Researcher: The target is an archaeal HIT domain-containing protein. Its site combines a helix, several strands and their surrounding loops, and the binder is a nanobody.

Target sequence: MPEDCIFCKFVSGKIKVDFIYESDNFFAFADANPKVKGHTLIIPKKHFVNSMDFPDSLASELFEAIKAVAKIRLKEGFEGFNLVQNNFEAAGQKVMHTHFHILPRKKGDGFRLNGL

Starting nanobody: EVQLVESGGGLVQPGGSLRLSCAASGFTFSSYAMSWVRQAPGKGLEWIGRIETDGDTDYNPSLKSLVTISRDNSKNTLYLQMNSLRAEDTATYYCARSDDDGGLGILLFAIWGQGTTVTVSS

A model of the two together, with the target as the first chain:
Amino acid sequence: MPEDCIFCKFVSGKIKVDFIYESDNFFAFADANPKVKGHTLIIPKKHFVNSMDFPDSLASELFEAIKAVAKIRLKEGFEGFNLVQNNFEAAGQKVMHTHFHILPRKKGDGFRLNGL
Amino acid sequence: EVQLVESGGGLVQPGGSLRLSCAASGFTFSSYAMSWVRQAPGKGLEWIGRIETDGDTDYNPSLKSLVTISRDNSKNTLYLQMNSLRAEDTATYYCARSDDDGGLGILLFAIWGQGTTVTVSS
Repeated sequence: MPEDCIFCKFVSGKIKVDFIYESDNFFAFADANPKVKGHTLIIPKKHFVNSMDFPDSLASELFEAIKAVAKIRLKEGFEGFNLVQNNFEAAGQKVMHTHFHILPRKKGDGFRLNGL
Repeated sequence: EVQLVESGGGLVQPGGSLRLSCAASGFTFSSYAMSWVRQAPGKGLEWIGRIETDGDTDYNPSLKSLVTISRDNSKNTLYLQMNSLRAEDTATYYCARSDDDGGLGILLFAIWGQGTTVTVSS
């Protein structure tokens, strides 16, 4: 049920988070304690589970959000980013509300995605 | 059902100490790293620290001198000891289960408690 979803609580304001970007259908916010500096999550305001129930009609707005967040991080001095989305438990999805990771990167930052 | 329930909040004077508890149920508590997070009125979320399954801790450097996180796996309980409290430590305090989304080494807090409020005031 969506009442137990932590990201729905962020969207509804039950738990207040500072947004770094907002559009009609998306929020973006910084991870509270990122192991990757500048780690940002982009989530739809509506509760979809992952890419398989995410509506195609939101794809253009999603990529606007990705680019906007990436531009913010690049202006802060990062030199690139990973865009990551995990689908289903077998791929390690832990929150069943669609979310996209923006992981800002610099040359020589020492970060590796686990298992890669 | 998975639950985290915080307790022990309340009014405390500046310089005082407080111990918060987080009772866990509905999952194998000993298999998960756990975190404390807080939110001061009108502010964003602030991570306090994390305790691993083996008891190793990692703290927000700005809070490291004020807090100690511990766990009792036999009681399914997470603790936060806070000392030398200041007015700026007034906040709602949440415990959260630390999940590693996609095995990426990127922690998400998928399961949270309802929070307990600490007010530091004379």

Modeller: Every structure and binding effect here comes from computation rather than measurement. Numbering runs sequentially along each chain, without an antibody scheme.

Researcher: The starting nanobody is our working design. Do L104Q and F109W improve its affinity?

Modeller: No, predicted affinity drops. In the binder's CDR3 loop, Leu104 grazes target residues including Val84 and Leu113, while Phe109 brushes target Ile6 and Ala32. The variant has no reliable pose, so neither added polarity nor added bulk can be singled out.

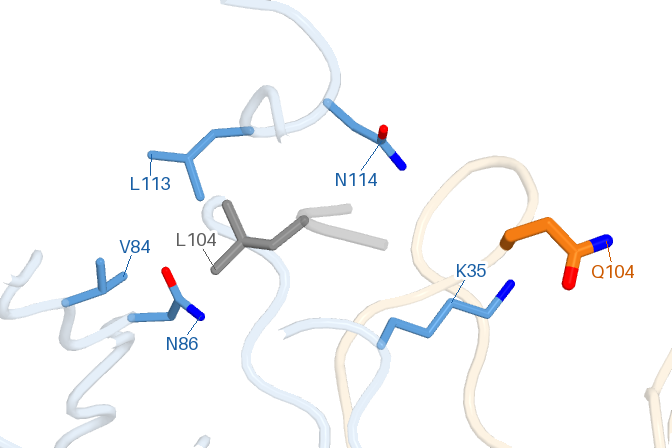
L104Q is overlaid on the earlier pose near target Val84 and Leu113, with the old side chain gray, the new one orange and target residues blue. Here and below, any dashes link polar atoms that lie close in one sampled model; some don't hold up in repeat predictions, and the text doesn't count them.

Researcher: True or false: G103Y binds less tightly than the working design.

Modeller: True, far less tightly in the prediction. Binder Gly103, in CDR3, only skims target Asn114, and the variant cannot be placed confidently. Tyrosine may be hard to accommodate in this version of the loop.

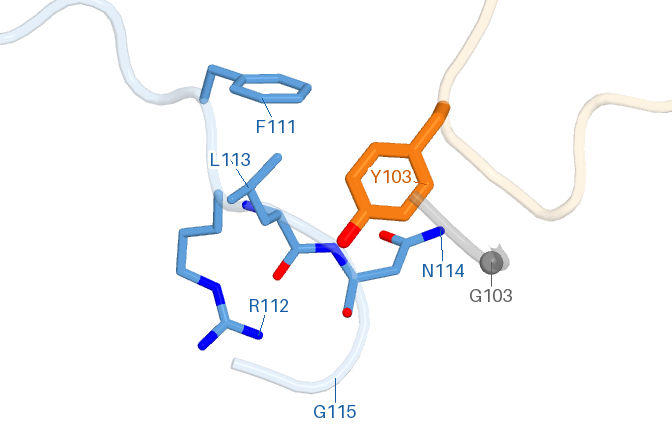
G103Y is overlaid on the earlier pose near target Leu113 and Asn114.

Researcher: How does G103M with L107P rank against the working design?

Modeller: Below it in predicted binding. Binder Leu107, also in CDR3, rests against target Lys35. Proline there and methionine in place of glycine could both restrict the backbone, but no dependable pose shows this.

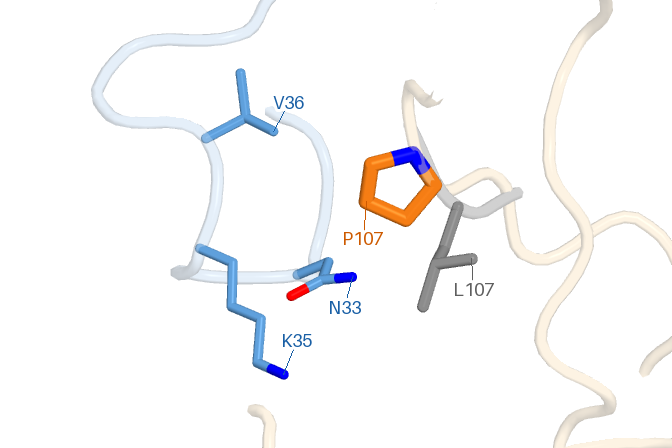
L107P is shown with target Asn33, Lys35 and Val36.

Researcher: Are G102N and G105A expected to increase affinity?

Modeller: No, a decrease is expected. Binder Gly102 makes a backbone hydrogen bond with target Gly92, and Gly105 grazes target Lys35 and Asn114. These glycines may let CDR3 turn tightly, though the variant's placement is uncertain.

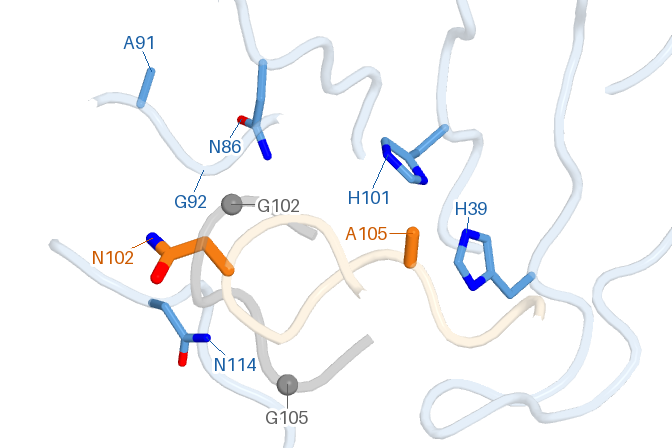
G102N and G105A are shown with target Asn86, Gly92 and Asn114.

Researcher: Do R50H, D100Y and F109W improve affinity?

Modeller: No, computed affinity falls. Binder Arg50, in CDR2, lies near the similarly positive target Lys35, and Asp100, in CDR3, brushes target Gly92 and Lys94. Histidine could ease the repulsion while the larger aromatics cost more, but the new contacts are unresolved.

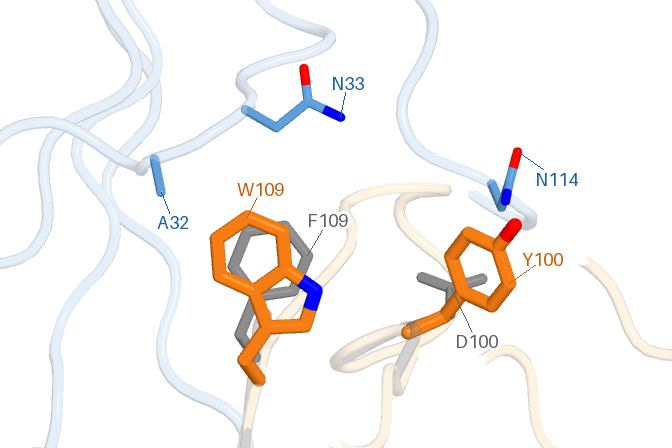
F109W and D100Y are shown with target Ala32, Asn33 and Asn114.

Researcher: True or false: combining D101G, F109M and A110I in CDR3 weakens binding.

Modeller: True, as modelled, so the starting sequence remains the working design. Binder Asp101 hydrogen-bonds to target Asn86, His99, His101 and the Lys94 backbone, whereas Phe109 and Ala110 make only glancing contact. Losing that carboxylate is a plausible cause, although the mutations come together and yield no trustworthy pose.

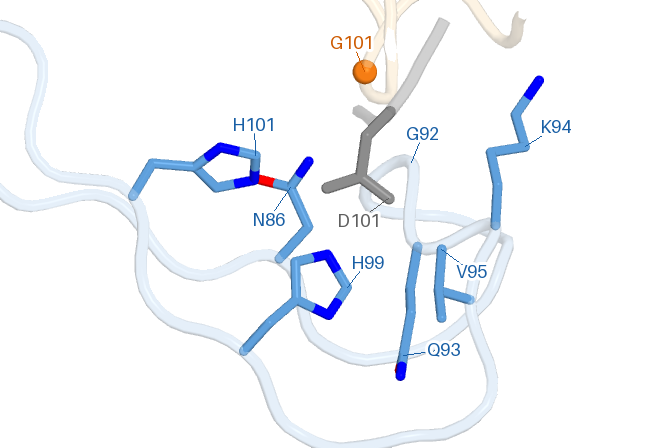
D101G is shown with target Asn86, His99 and His101.

Researcher: Where does D101E with G103Y rank?

Modeller: Above the working design in predicted binding, so both carry forward. Binder Glu101 keeps the aspartate's hydrogen bonds and adds packing against target Lys94 and His99. Binder Tyr103 lies against target Ala91, Gly92 and Lys94, hydrogen-bonding to Lys94 and the Glu89 backbone. Since G103Y alone fares badly, the longer acid may help seat the ring in this background.

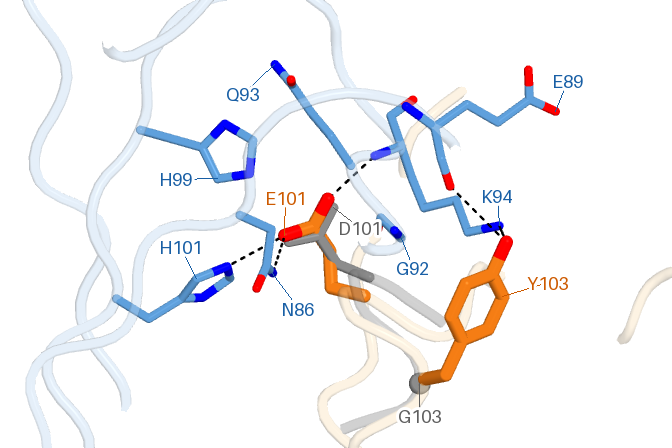
D101E and G103Y are shown with target Glu89, Lys94, His99 and His101.

Researcher: Should G102A with L107Y increase affinity?

Modeller: No, a decrease is expected. Binder Ala102 retains the backbone bond to target Gly92, and Tyr107, like leucine, meets target Lys35. Despite some new packing elsewhere, binder Glu101 stops packing against target His101, and Tyr103 loses target Glu89 and Ala91. The cost may therefore fall on neighbouring residues.

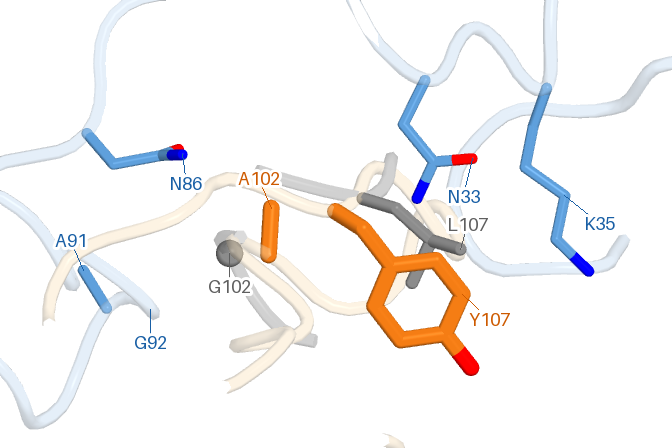
L107Y and G102A are shown with target Lys35, Ala91 and Gly92.

Researcher: Does D100P with L107D improve affinity?

Modeller: No, predicted affinity drops sharply, and no credible pose emerges. Proline may constrain CDR3 where Asp100 skims target Lys94. Aspartate might seem suited to target Lys35, but it removes the leucine surface that rests there.

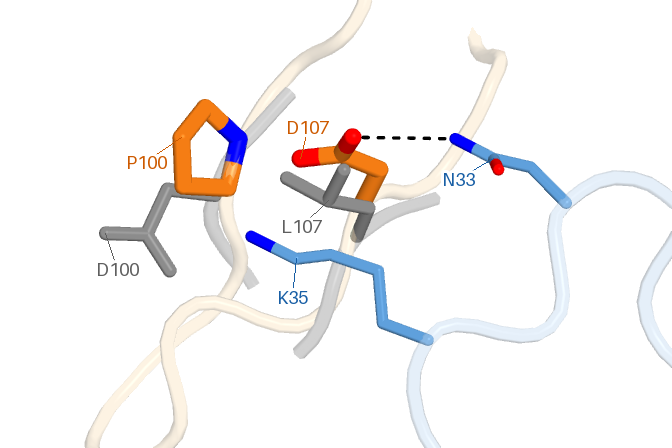
L107D and D100P are shown with target Asn33 and Lys35.

Researcher: True or false: S98I binds less tightly than the working design.

Modeller: False; it is predicted to bind more tightly, and it is kept. Neither serine nor isoleucine at this CDR3 position contacts the target steadily. However, binder Leu104 gains packing against target Leu116, and binder Ile106 against target Val84, suggesting an indirect effect on loop shape.

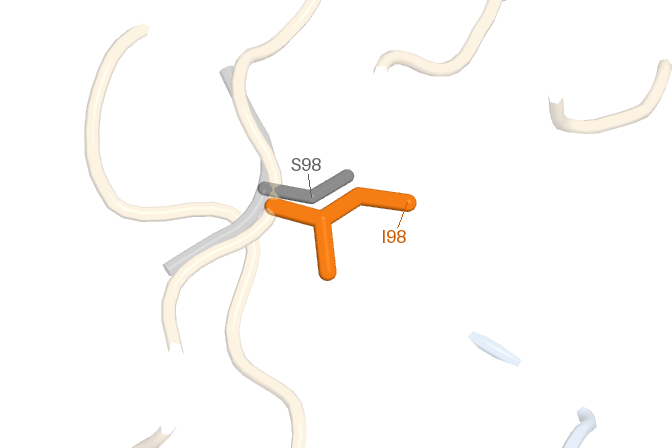
S98I is shown with no target residue close enough to draw.

Researcher: How does the combination of D100Y, I106L and L108Y rank?

Modeller: Far below the working design in predicted binding. In CDR3, Ile106 nestles against target Val84, His101, Leu103 and Leu113, and Leu108 against target Leu41, Val95 and His99. These largely hydrophobic surfaces may be sensitive to branching and size. The variant has no reliable placement, though, and D100Y could also contribute.

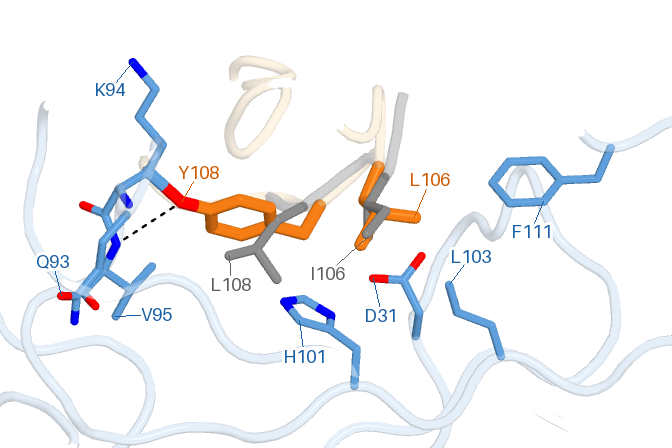
L108Y and I106L are shown with target Val95, His101 and Leu103.

Researcher: Are L104T and F109M expected to raise affinity?

Modeller: Yes, an increase is expected, and both join the working design. Binder Thr104 keeps leucine's contact with target Leu113 and its backbone bond to Asn114, but loses Leu116. Binder Phe109 by now packs against target Ala32 and Asn33, whereas methionine only grazes Ala32. These contacts do not explain the gain.

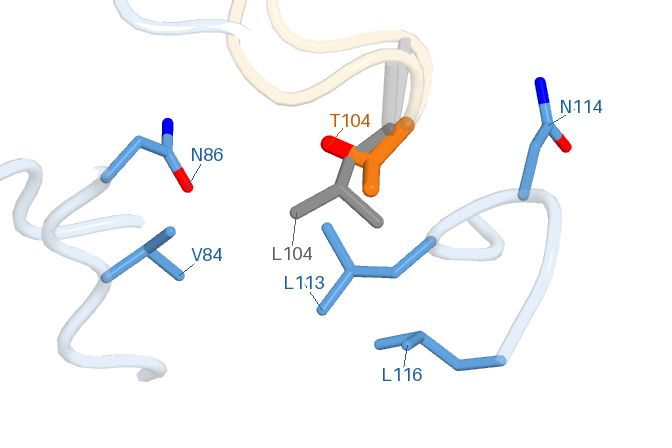
L104T is shown with target Leu113, Asn114 and Leu116.

Researcher: Do R50L, G105W and L107W improve affinity?

Modeller: No, modelled affinity falls steeply. Binder Leu50 loses arginine's light touch on target Asn33. Trp105 now leans on target Lys35, while Trp107 gives up that contact and merely brushes target Asp31. Binder Gly102 and Tyr103 lose their bonds to the target backbone, suggesting that the bulky rings distort CDR3.

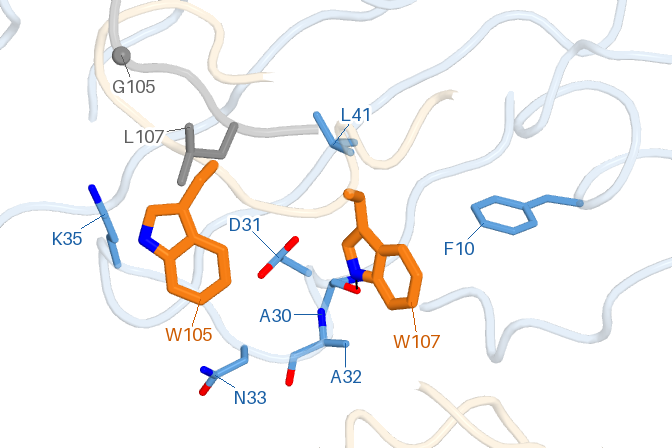
L107W and G105W are shown near target Asp31 and Lys35, with the old binder overlaid on the new pose.

Researcher: True or false: E101Q, T104S and L107D together weaken binding.

Modeller: True, by a large predicted margin. The pose shifts, and binder Asp107 moves from target Lys35 to His99 and His101, near the like-charged Asp31. Binder Gln101 holds none of glutamate's hydrogen bonds, and Ser104 leaves target Leu113 and Asn114. The new acid may take over the histidines from the neutralized position, pulling the loop out of place.

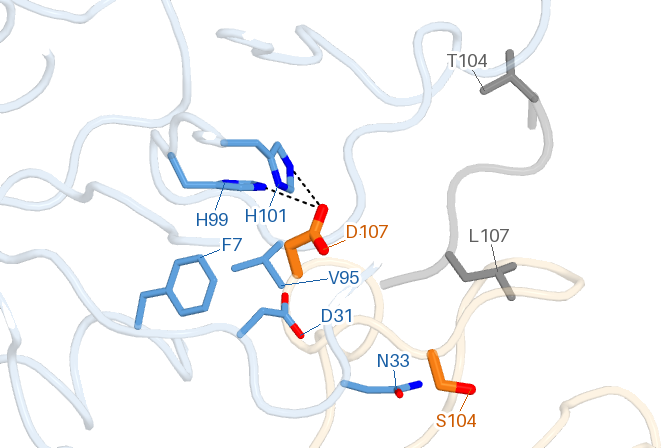
L107D and T104S are shown near target Asp31, His99 and His101, with the old binder overlaid on the new pose.

Researcher: Where does the variant with R50S, E101D and T104L rank?

Modeller: Above the working design in predicted binding, so all three are kept. Binder Asp101 preserves glutamate's hydrogen bonds, and Leu104 trades target Leu113 for Leu116. Ser50 makes no steady contact, but binder Asp58 gains a salt bridge with target Lys35 as Leu107 leaves it, and binder Trp47 gains target Pro34. Removing arginine may favor that bridge, though this round isolates no mutation. Tyr103 evidently does not need Glu101 in this background.

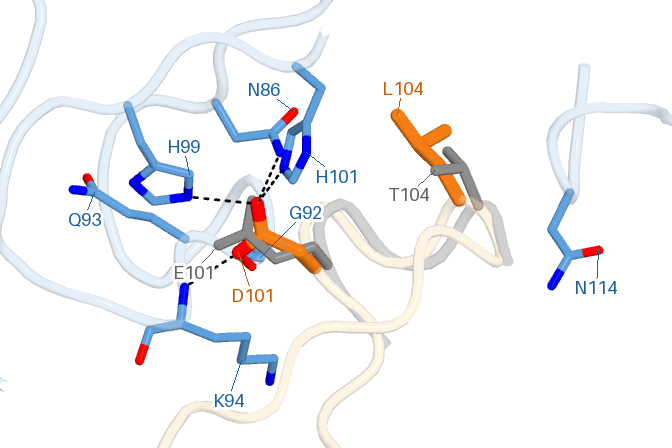
E101D and T104L are shown with target Asn86, His99, His101 and Asn114.

Researcher: Is M109W expected to increase affinity?

Modeller: No, a large decrease is expected, so methionine stays. Binder Met109 lightly touches target Ile6 and Ala32, and the tryptophan variant finds no convincing pose. Its double ring may be too large here, consistent with both rounds containing F109W.

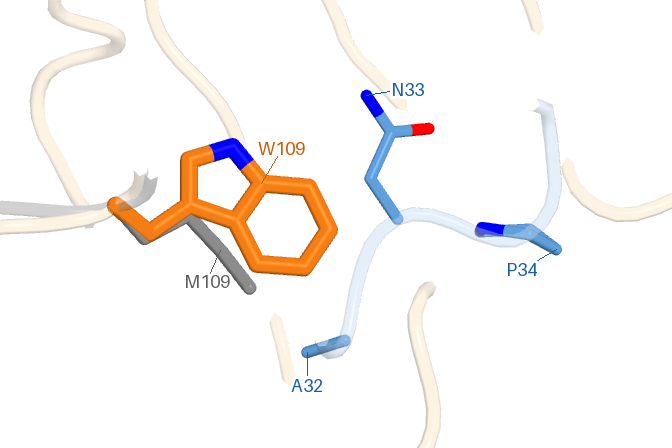
M109W is shown with target Ala32, Asn33 and Pro34.

Researcher: Which design is best overall?

Modeller: The one carrying R50S, S98I, G103Y and F109M. It has a confidently modelled interface and ranks far above the start in predicted binding.

Final nanobody: EVQLVESGGGLVQPGGSLRLSCAASGFTFSSYAMSWVRQAPGKGLEWIGSIETDGDTDYNPSLKSLVTISRDNSKNTLYLQMNSLRAEDTATYYCARIDDDGYLGILLMAIWGQGTTVTVSS

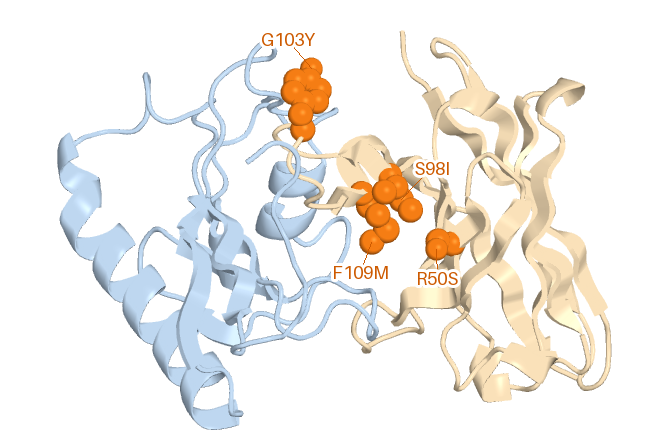
The whole final complex shows the target in pale blue, the binder in pale orange and side chains differing from the start as orange spheres.

Researcher: What does this target want from a binder?

Modeller: The predictions favor an acid at binder position 101, either aspartate or glutamate, facing target Asn86, His99 and His101. They favor Gly102 for its close backbone approach, and Tyr103 against target Ala91, Gly92 and Lys94, provided the surrounding sequence accommodates it. Binder Leu104, Ile106 and Leu108 supply aliphatic packing, apparently helped indirectly by Ile98.

Outside CDR3, the favored design pairs Asp58 with target Lys35 and has a small residue at binder position 50. Framework Leu45, Trp47 and Trp112 add hydrophobic contact, while Gln39 bonds to the backbone of target Lys16.

The predictions most clearly disfavor tryptophan at binder position 109. Removing the acid at 101, or replacing Asp100, Gly102, Gly105 or residues 106 to 108, also looks unfavorable, although that evidence comes only from combined mutations.